# Sequence edits in a nanobody designed against CyaY

The target was the iron-sulfur cluster assembly protein CyaY from Shewanella putrefaciens.

Target sequence: MAMTDTEFHQLADDMFQAIESAIETAIDEQDADVDIDASGNVLQLEFVDGSKIVINKQEPLHEIWVATRFGGYHFGFVEGKWLDGRNGGEFMPFVQDSILRQGGIKLSF

Starting nanobody (VHH) binder, numbered sequentially along the chain: QLQLVESGGGLVQAGGSMRLSCAASRNIDYDPVGWHRQAPGKQRELVAKIFADATLLADSVKGRFTISRDNTKNTVYLQMNSLKVEDTAVYYCAAQDLIKDEYYWGQGTQVTVSS

The two are predicted to dock like this:
């Protein structure tokens, strides 16, 4: 029920690692043209047109926050899923769709 | 490297309104920006945060405060309505440089709400 900071980081890191791996695969296998800059708390993707997707951990909130060229989004961990509090959408399908729409890259998880 | 300058603070009567501005020295479109406040003898607390157009407000100010941004001016605003004496504090703007994992703070602006 209550999430610790350690649990938050572990759960969020699983998501970040899956996205990083999928991007690396797309670069290697599909010649996807995207620049990725990662640290422990942020993933930044830069596409050919110079636009970005920025995904970051907000530890005090236990949320993952995302900026795309279409807007800002934030996701909390609820009942085993990362969900957008406004519309109930799941984080990974949202990221997959956002990267496809903004960067033309189809990720596989 | 990132400079933040707050403005708009001052003295206001309870029930009144005030708008704070936080001007950044560079583009902050992809930086989370928050307003924090610290009353005498209390710990600094988050009041509002904005990232792109996603926003969050502390429970104590929901319905009274609004956070917004103007990207053409690299400026984030805090609109404070229905002010109460307990809103009296120094208000700080903070921006998070996500890549460097660093926080940049303004010098703060005093807001004093008199009854």
């Amino acid at each position: 029920m209550a999430m610790t900071d350690t649990e938050f980081h572990q759960l969020a890191d699983d998501m970040f690692q899956a996205i990083e791996s999928a991007i690396e695969t797309a670069i290697d296998e599909q010649d996807a043209d995207v620049d990725i800059d990662a640290s422990g708390n942020v993933l930044q993707l830069e596409f050919v047109d110079g636009s970005k997707i920025v995904i970051n951990k907000q530890e005090p909130l236990h949320e993952i926050w995302v900026a795309t060229r279409f807007g800002g989004y934030h996701f909390g961990f609820v009942e085993g899923k990362w969900l957008d509090g406004r519309n109930g959408g799941e984080f990974m399908p949202f990221v997959q769709d956002s990267i496809l729409r903004q960067g033309g890259i189809k990720l596989s998880f | 490297q990132l400079q933040l300058v707050e403005s708009g603070g001052g003295l206001v009567q309870a029930g009144g309104s005030m708008r704070l501005s936080c001007a950044a020295s560079r583009n902050i479109d992809y930086d989370p920006v928050g307003w924090h406040r610290q009353a005498p003898g209390k710990q600094r607390e988050l009041v509002a945060k904005i990232f792109a157009d996603a926003t969050l407000l502390a429970d104590s100010v929901k319905g009274r405060f609004t956070i917004s941004r103007d990207n053409t001016k690299n400026t984030v605003y805090l609109q404070m309505n229905s002010l109460k004496v307990e809103d009296t504090a120094v208000y700080y703007c903070a921006a998070q440089d996500l890549i460097k994992d660093e926080y940049y703070w303004g010098q703060g602006t005093q807001v004093t709400v008199s009854s």

All structures and outcomes below reflect computational predictions of the interface, not laboratory measurements.

## 1. Mutant D31N/P32A/A54S/L57Y

Editing the starting binder with D31N and P32A in CDR1 and A54S and L57Y in CDR2 caused a large decrease in predicted affinity. Binder A54 had rested against target W65 and G72, and binder P32 had grazed target N56 and Q58, while the other edited residues made no consistent contact. The mutant could not be placed reliably on the target, so no particular contact could be blamed. The starting binder remained the parent sequence.

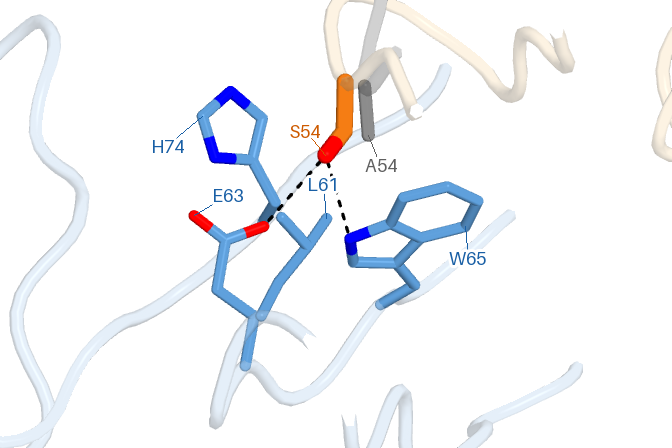
Edit A54S, with the earlier binder overlaid on the new pose, showing the old side chain in gray, the new one in orange and target L61, E63, W65 and H74 in blue. Throughout, dashed lines are the polar contacts of just the one model drawn; some don't hold up in repeat predictions, and the text doesn't count them.

## 2. Mutant F51L/L56Y/L57Y/D101N

With F51L, L56Y and L57Y in CDR2 and D101N in CDR3, predicted affinity increased greatly. The smaller binder L51 still lay against target W65 and A67 but no longer reached V54 and V66 in the same strand region. Binder Y56 covered target L61 and W65, as the leucine had. Binder Y57 made no lasting contact, and N101 only brushed target N41. Nearby, binder A52 gained packing against target G71, and binder A54 against target Y73.

Leucine may have let CDR2 settle closer, and an aromatic ring may have suited the target tryptophan, but no edit was tested alone. This mutant became the parent sequence.

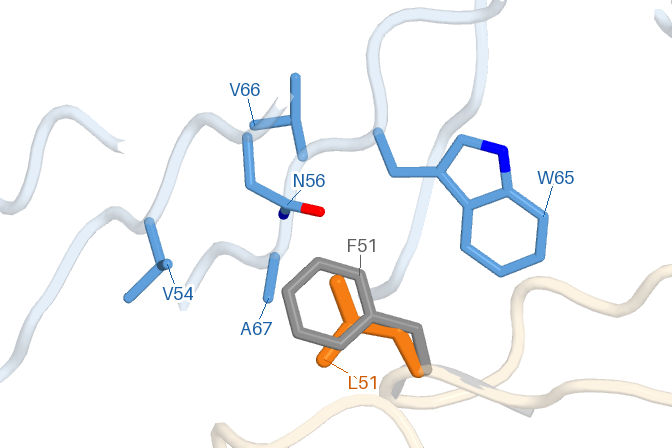
Edit F51L beside target V54, N56, W65, V66 and A67.

## 3. Mutant D31T/P32A/A54S

The combination of D31T, P32A and A54S sharply decreased predicted affinity. Binder S54 gained a hydrogen bond to target H74 but left target W65, and binder A32 lost proline's light contact with target N56. Binder T31 did not engage the target. In CDR3, L98 and I99 exchanged target V42 and D37 for V54 and K52. A new salt bridge from binder D53 to target R86 apparently did not offset these shifts, and the parent sequence was kept.

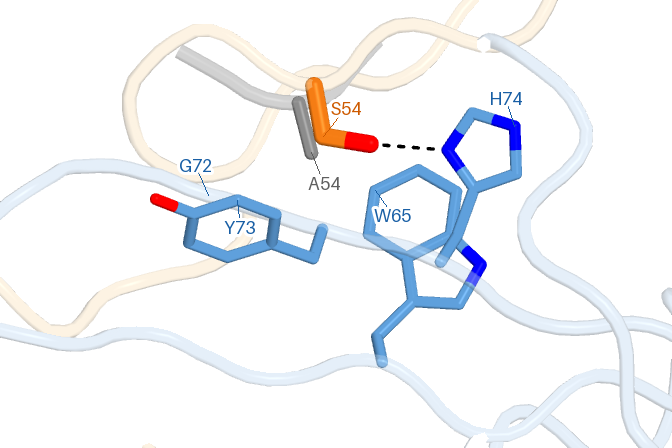
Edit A54S with target W65, G72, Y73 and H74.

## 4. Mutant A54S/T55P/K100T

Introducing A54S and T55P in CDR2 with K100T in CDR3 gave a large decrease in predicted affinity. Binder S54 formed side-chain and backbone hydrogen bonds with target H74 but gave up packing against target W65 and Y73. Binder P55 only skimmed target H74, and binder position 100 had no stable contact before or after. Binder L51 gained target V66, while binder I99 lost its packing against target D37. These exchanges did not clearly account for the decrease, and the edits were dropped.

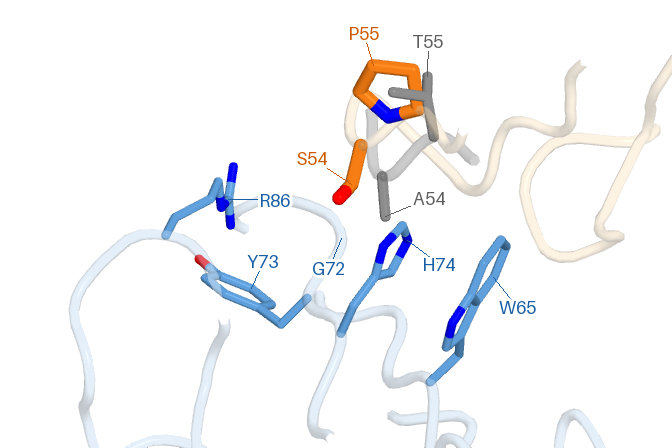
Edits A54S and T55P near target W65, G72, Y73, H74 and R86.

## 5. Mutant D31T/A52V/A54D/K100T

When D31T, A52V, A54D and K100T were combined, predicted affinity decreased steeply. Binder V52 spread across target G71 and G72. Binder D54 left target W65, hydrogen-bonded to target H74 and formed a salt bridge with target R86. Neither new threonine engaged the target.

Although binder P32 and L46 gained packing, CDR3 lost the hydrogen bond from its Q96 to target Q58, along with packing against target N56 and D37. The added CDR2 contacts may therefore have come at the expense of CDR3. The parent sequence stood.

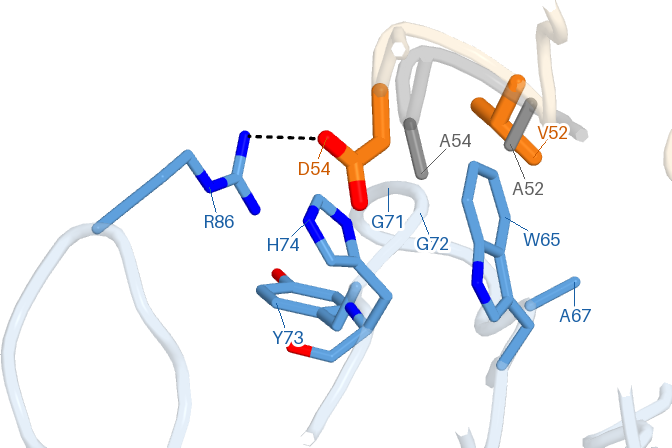
Edits A54D and A52V with target W65, G71, G72, H74 and R86.

## 6. Mutant D31S/A52L/A54S/T55P

Edits D31S, A52L, A54S and T55P together decreased predicted affinity. The longer binder L52 reached target A67 and G72 as well as G71, and binder S54 hydrogen-bonded to target H74. Binder P55 stayed peripheral, S31 made no regular contact, and I99 lost its packing against target D37. Glycines expose a flat stretch of backbone, which may offer little room for a bulky side chain, although A52L was not isolated. None of the edits was retained.

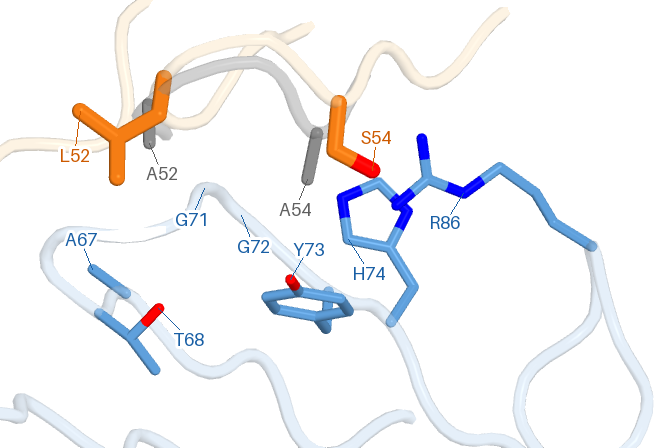
Edits A54S and A52L alongside target A67, G71, G72, Y73 and H74.

## 7. Mutant A54S

On its own, A54S produced a large decrease in predicted affinity. The serine kept alanine's packing against target W65, G72 and Y73 and added a hydrogen bond to target H74, so lost contacts did not explain the result. One possibility was that, in this form of the loop, removing water from a hydroxyl beside aromatic residues cost more than the new bond returned. The parent sequence kept its alanine.

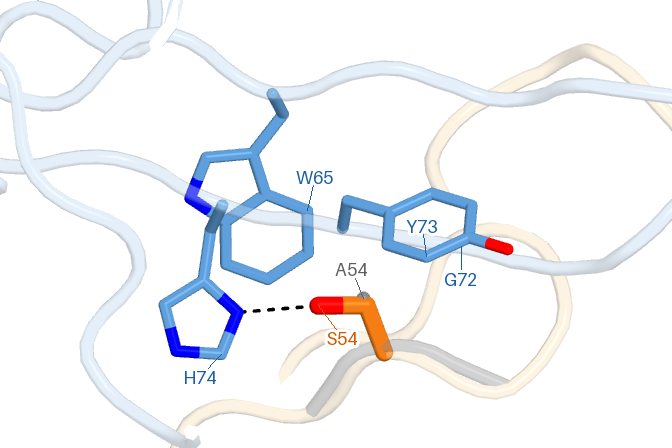
The single edit A54S among target W65, G72, Y73 and H74.

## 8. Mutant P32A/A54D/T55P/Q96F

Combining P32A, A54D, T55P and the CDR3 edit Q96F left predicted affinity essentially unchanged. Binder D54 made hydrogen bonds to target Y73 and H74 and a salt bridge with target R86, while P55 sat at the margin. Binder A32 packed against target W65, and binder F96 replaced a hydrogen bond to target Q58 with packing against target N56 and Q58. Binder L98 and I99 lost their packing against target V42 and D37, respectively. Gains and losses may have cancelled, and the parent sequence was not replaced.

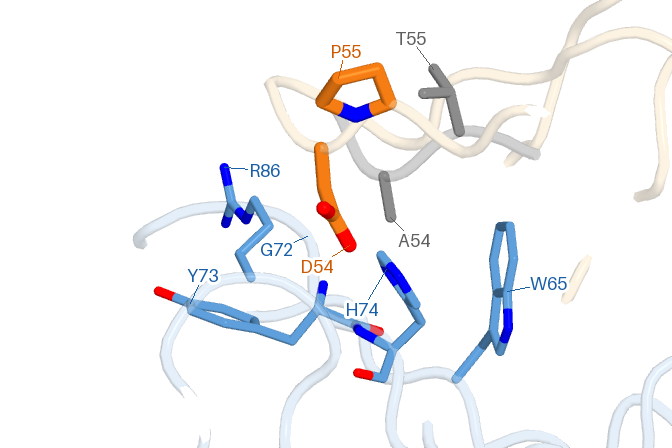
Edits A54D and T55P beside target W65, G72, Y73, H74 and R86.

## 9. Mutant A54D

The single edit A54D strongly decreased predicted affinity. The aspartate again bonded to target Y73, H74 and R86 and left target W65. Binder P32 gained packing against target Q58, while binder I99 lost it against target D37. Partly burying a carboxylate is costly, and these polar contacts may not have repaid that cost. The comparison suggested that the other edits in mutant 8 had compensated for A54D. The edit was discarded.

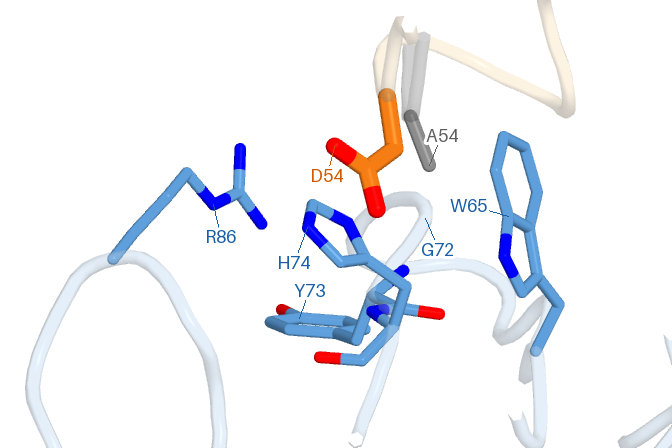
Edit A54D with target W65, G72, Y73, H74 and R86.

## 10. Mutant P32A/L51F/Y56L/N101D

Pairing P32A with the reversions L51F, Y56L and N101D led to a large decrease in predicted affinity. In the parent sequence, L51 and Y56 had together covered target L61, W65 and A67, whereas P32 and N101 made only glancing contacts. No dependable binding arrangement emerged for the mutant. The result was consistent with the value of the mutant 2 edits, but their removal could not be separated from P32A. The parent sequence was retained.

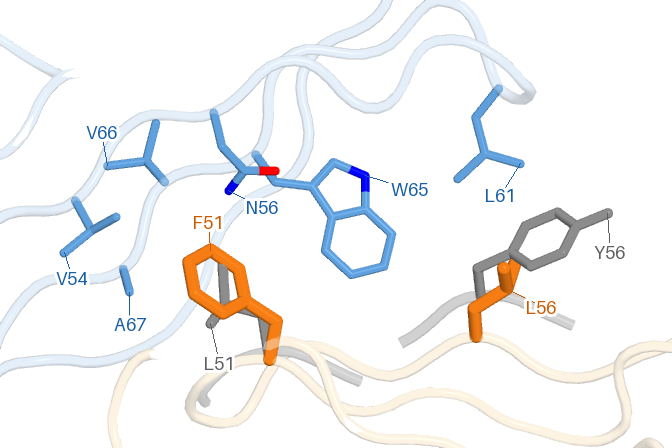
Edits L51F and Y56L with target V54, N56, L61, W65, V66 and A67.

## 11. Mutant P32A

Tested alone, P32A decreased predicted affinity. The alanine kept a faint contact with target Q58 but not with target N56. Binder L98 shifted from target V42 to V54, and binder I99 lost its packing against target D37, while binder D53 and T55 gained polar contacts with target R86 and H74. Because proline restricts the backbone, it may have helped position the loops despite making little contact itself. Proline stayed in the parent sequence.

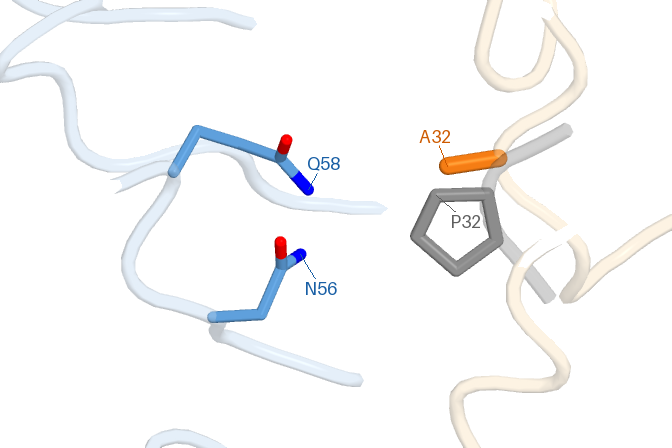
Edit P32A next to target N56 and Q58.

## 12. Mutant D31T/A54S/T55P

With D31T, A54S and T55P, predicted affinity increased slightly. Binder S54 packed against target G72 and H74 and made side-chain and backbone hydrogen bonds with the histidine. Binder P55 lightly touched target H74, T31 had no consistent partner, and I99 loosened from target D37.

Since A54S alone had been unfavorable, proline may have shaped CDR2 to suit serine. That could not be the whole explanation, because mutants 4 and 6 had the same pair and the same bonds to target H74. They differed from this mutant at binder position 31 and at position 100 or 52, so the wider context evidently mattered. All three edits entered the parent sequence.

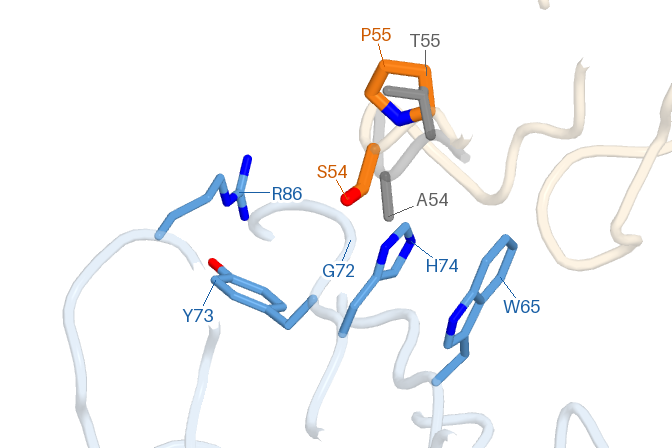
Edits A54S and T55P with target W65, G72, Y73, H74 and R86.

## 13. Mutant I99K

The CDR3 edit I99K brought a slight increase in predicted affinity. The isoleucine had only grazed target D37, S39 and V42. Lysine formed a salt bridge with target D37 and packed against target V42, and binder N101 settled against target N41. Lysine probably suited this patch because its hydrocarbon stem could lie against the valine while its charged tip reached the aspartate. The edit was carried into the parent sequence.

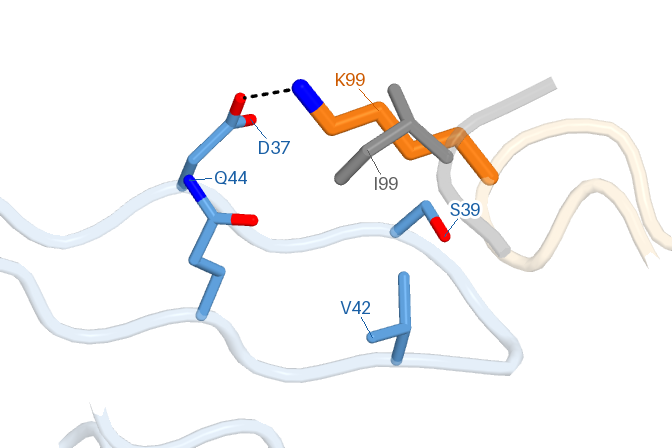
Edit I99K beside target D37, S39, V42 and Q44.

## 14. Mutant T31S/A52V/K100T

After edits T31S, A52V and K100T, predicted affinity decreased greatly. Binder V52 extended from target G71 onto A67 and G72, while the other edited residues still made no lasting contact. Binder P32 and L46 gained packing, but binder Y30 lost target A67, L98 lost target V42, and Q96 lost its hydrogen bond to target Q58. As in mutant 5, extra bulk at binder position 52 may have tilted the nanobody, although both mutants also carried K100T. The edits were not kept.

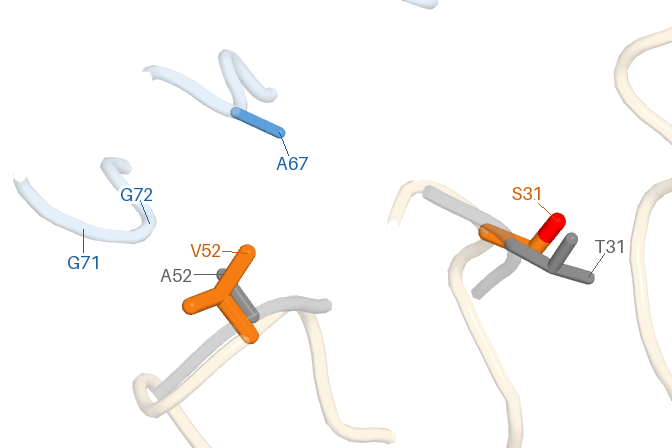
Edits A52V and T31S with target A67, G71 and G72.

## Final design and interface preferences

The best design was mutant 13, which carried D31T, F51L, A54S, T55P, L56Y, L57Y, I99K and D101N. Its interface was modelled with confidence, and its predicted affinity was far above that of the starting binder.

Final sequence: QLQLVESGGGLVQAGGSMRLSCAASRNIDYTPVGWHRQAPGKQRELVAKILADSPYYADSVKGRFTISRDNTKNTVYLQMNSLKVEDTAVYYCAAQDLKKNEYYWGQGTQVTVSS

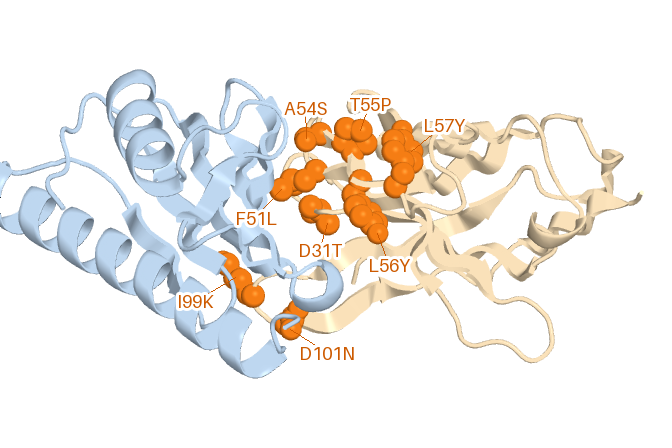
The whole final complex, with the target in pale blue, the binder in pale orange and side chains that differ from the start as orange spheres.

The predictions favored a binder whose CDR2 covered the nonpolar patch of target L61, W65 and A67, with leucine at binder position 51 and tyrosine at 56, both introduced within a group of edits. Binder Y30 extended this packing to target K52 and V54, and binder K49 and Q96 supplied hydrogen bonds to target Q58. A small binder A52 lay against target G71, with binder D53 bonded to the backbone of target G72. In CDR3, the favored arrangement placed nonpolar L98 against target V42 and N56 and positively charged K99 opposite target D37.

Binder position 54 depended on context: serine bonded to target H74 was favored only together with T31 and P55, and neither serine nor aspartate was favored as a lone edit. The predictions also argued against replacing binder P32 with alanine. Every mutant with a larger residue at binder position 52, or with K100T, decreased predicted affinity, although neither change was isolated. Added hydrogen bonds and salt bridges around target H74 and R86 were not in themselves enough to increase predicted affinity.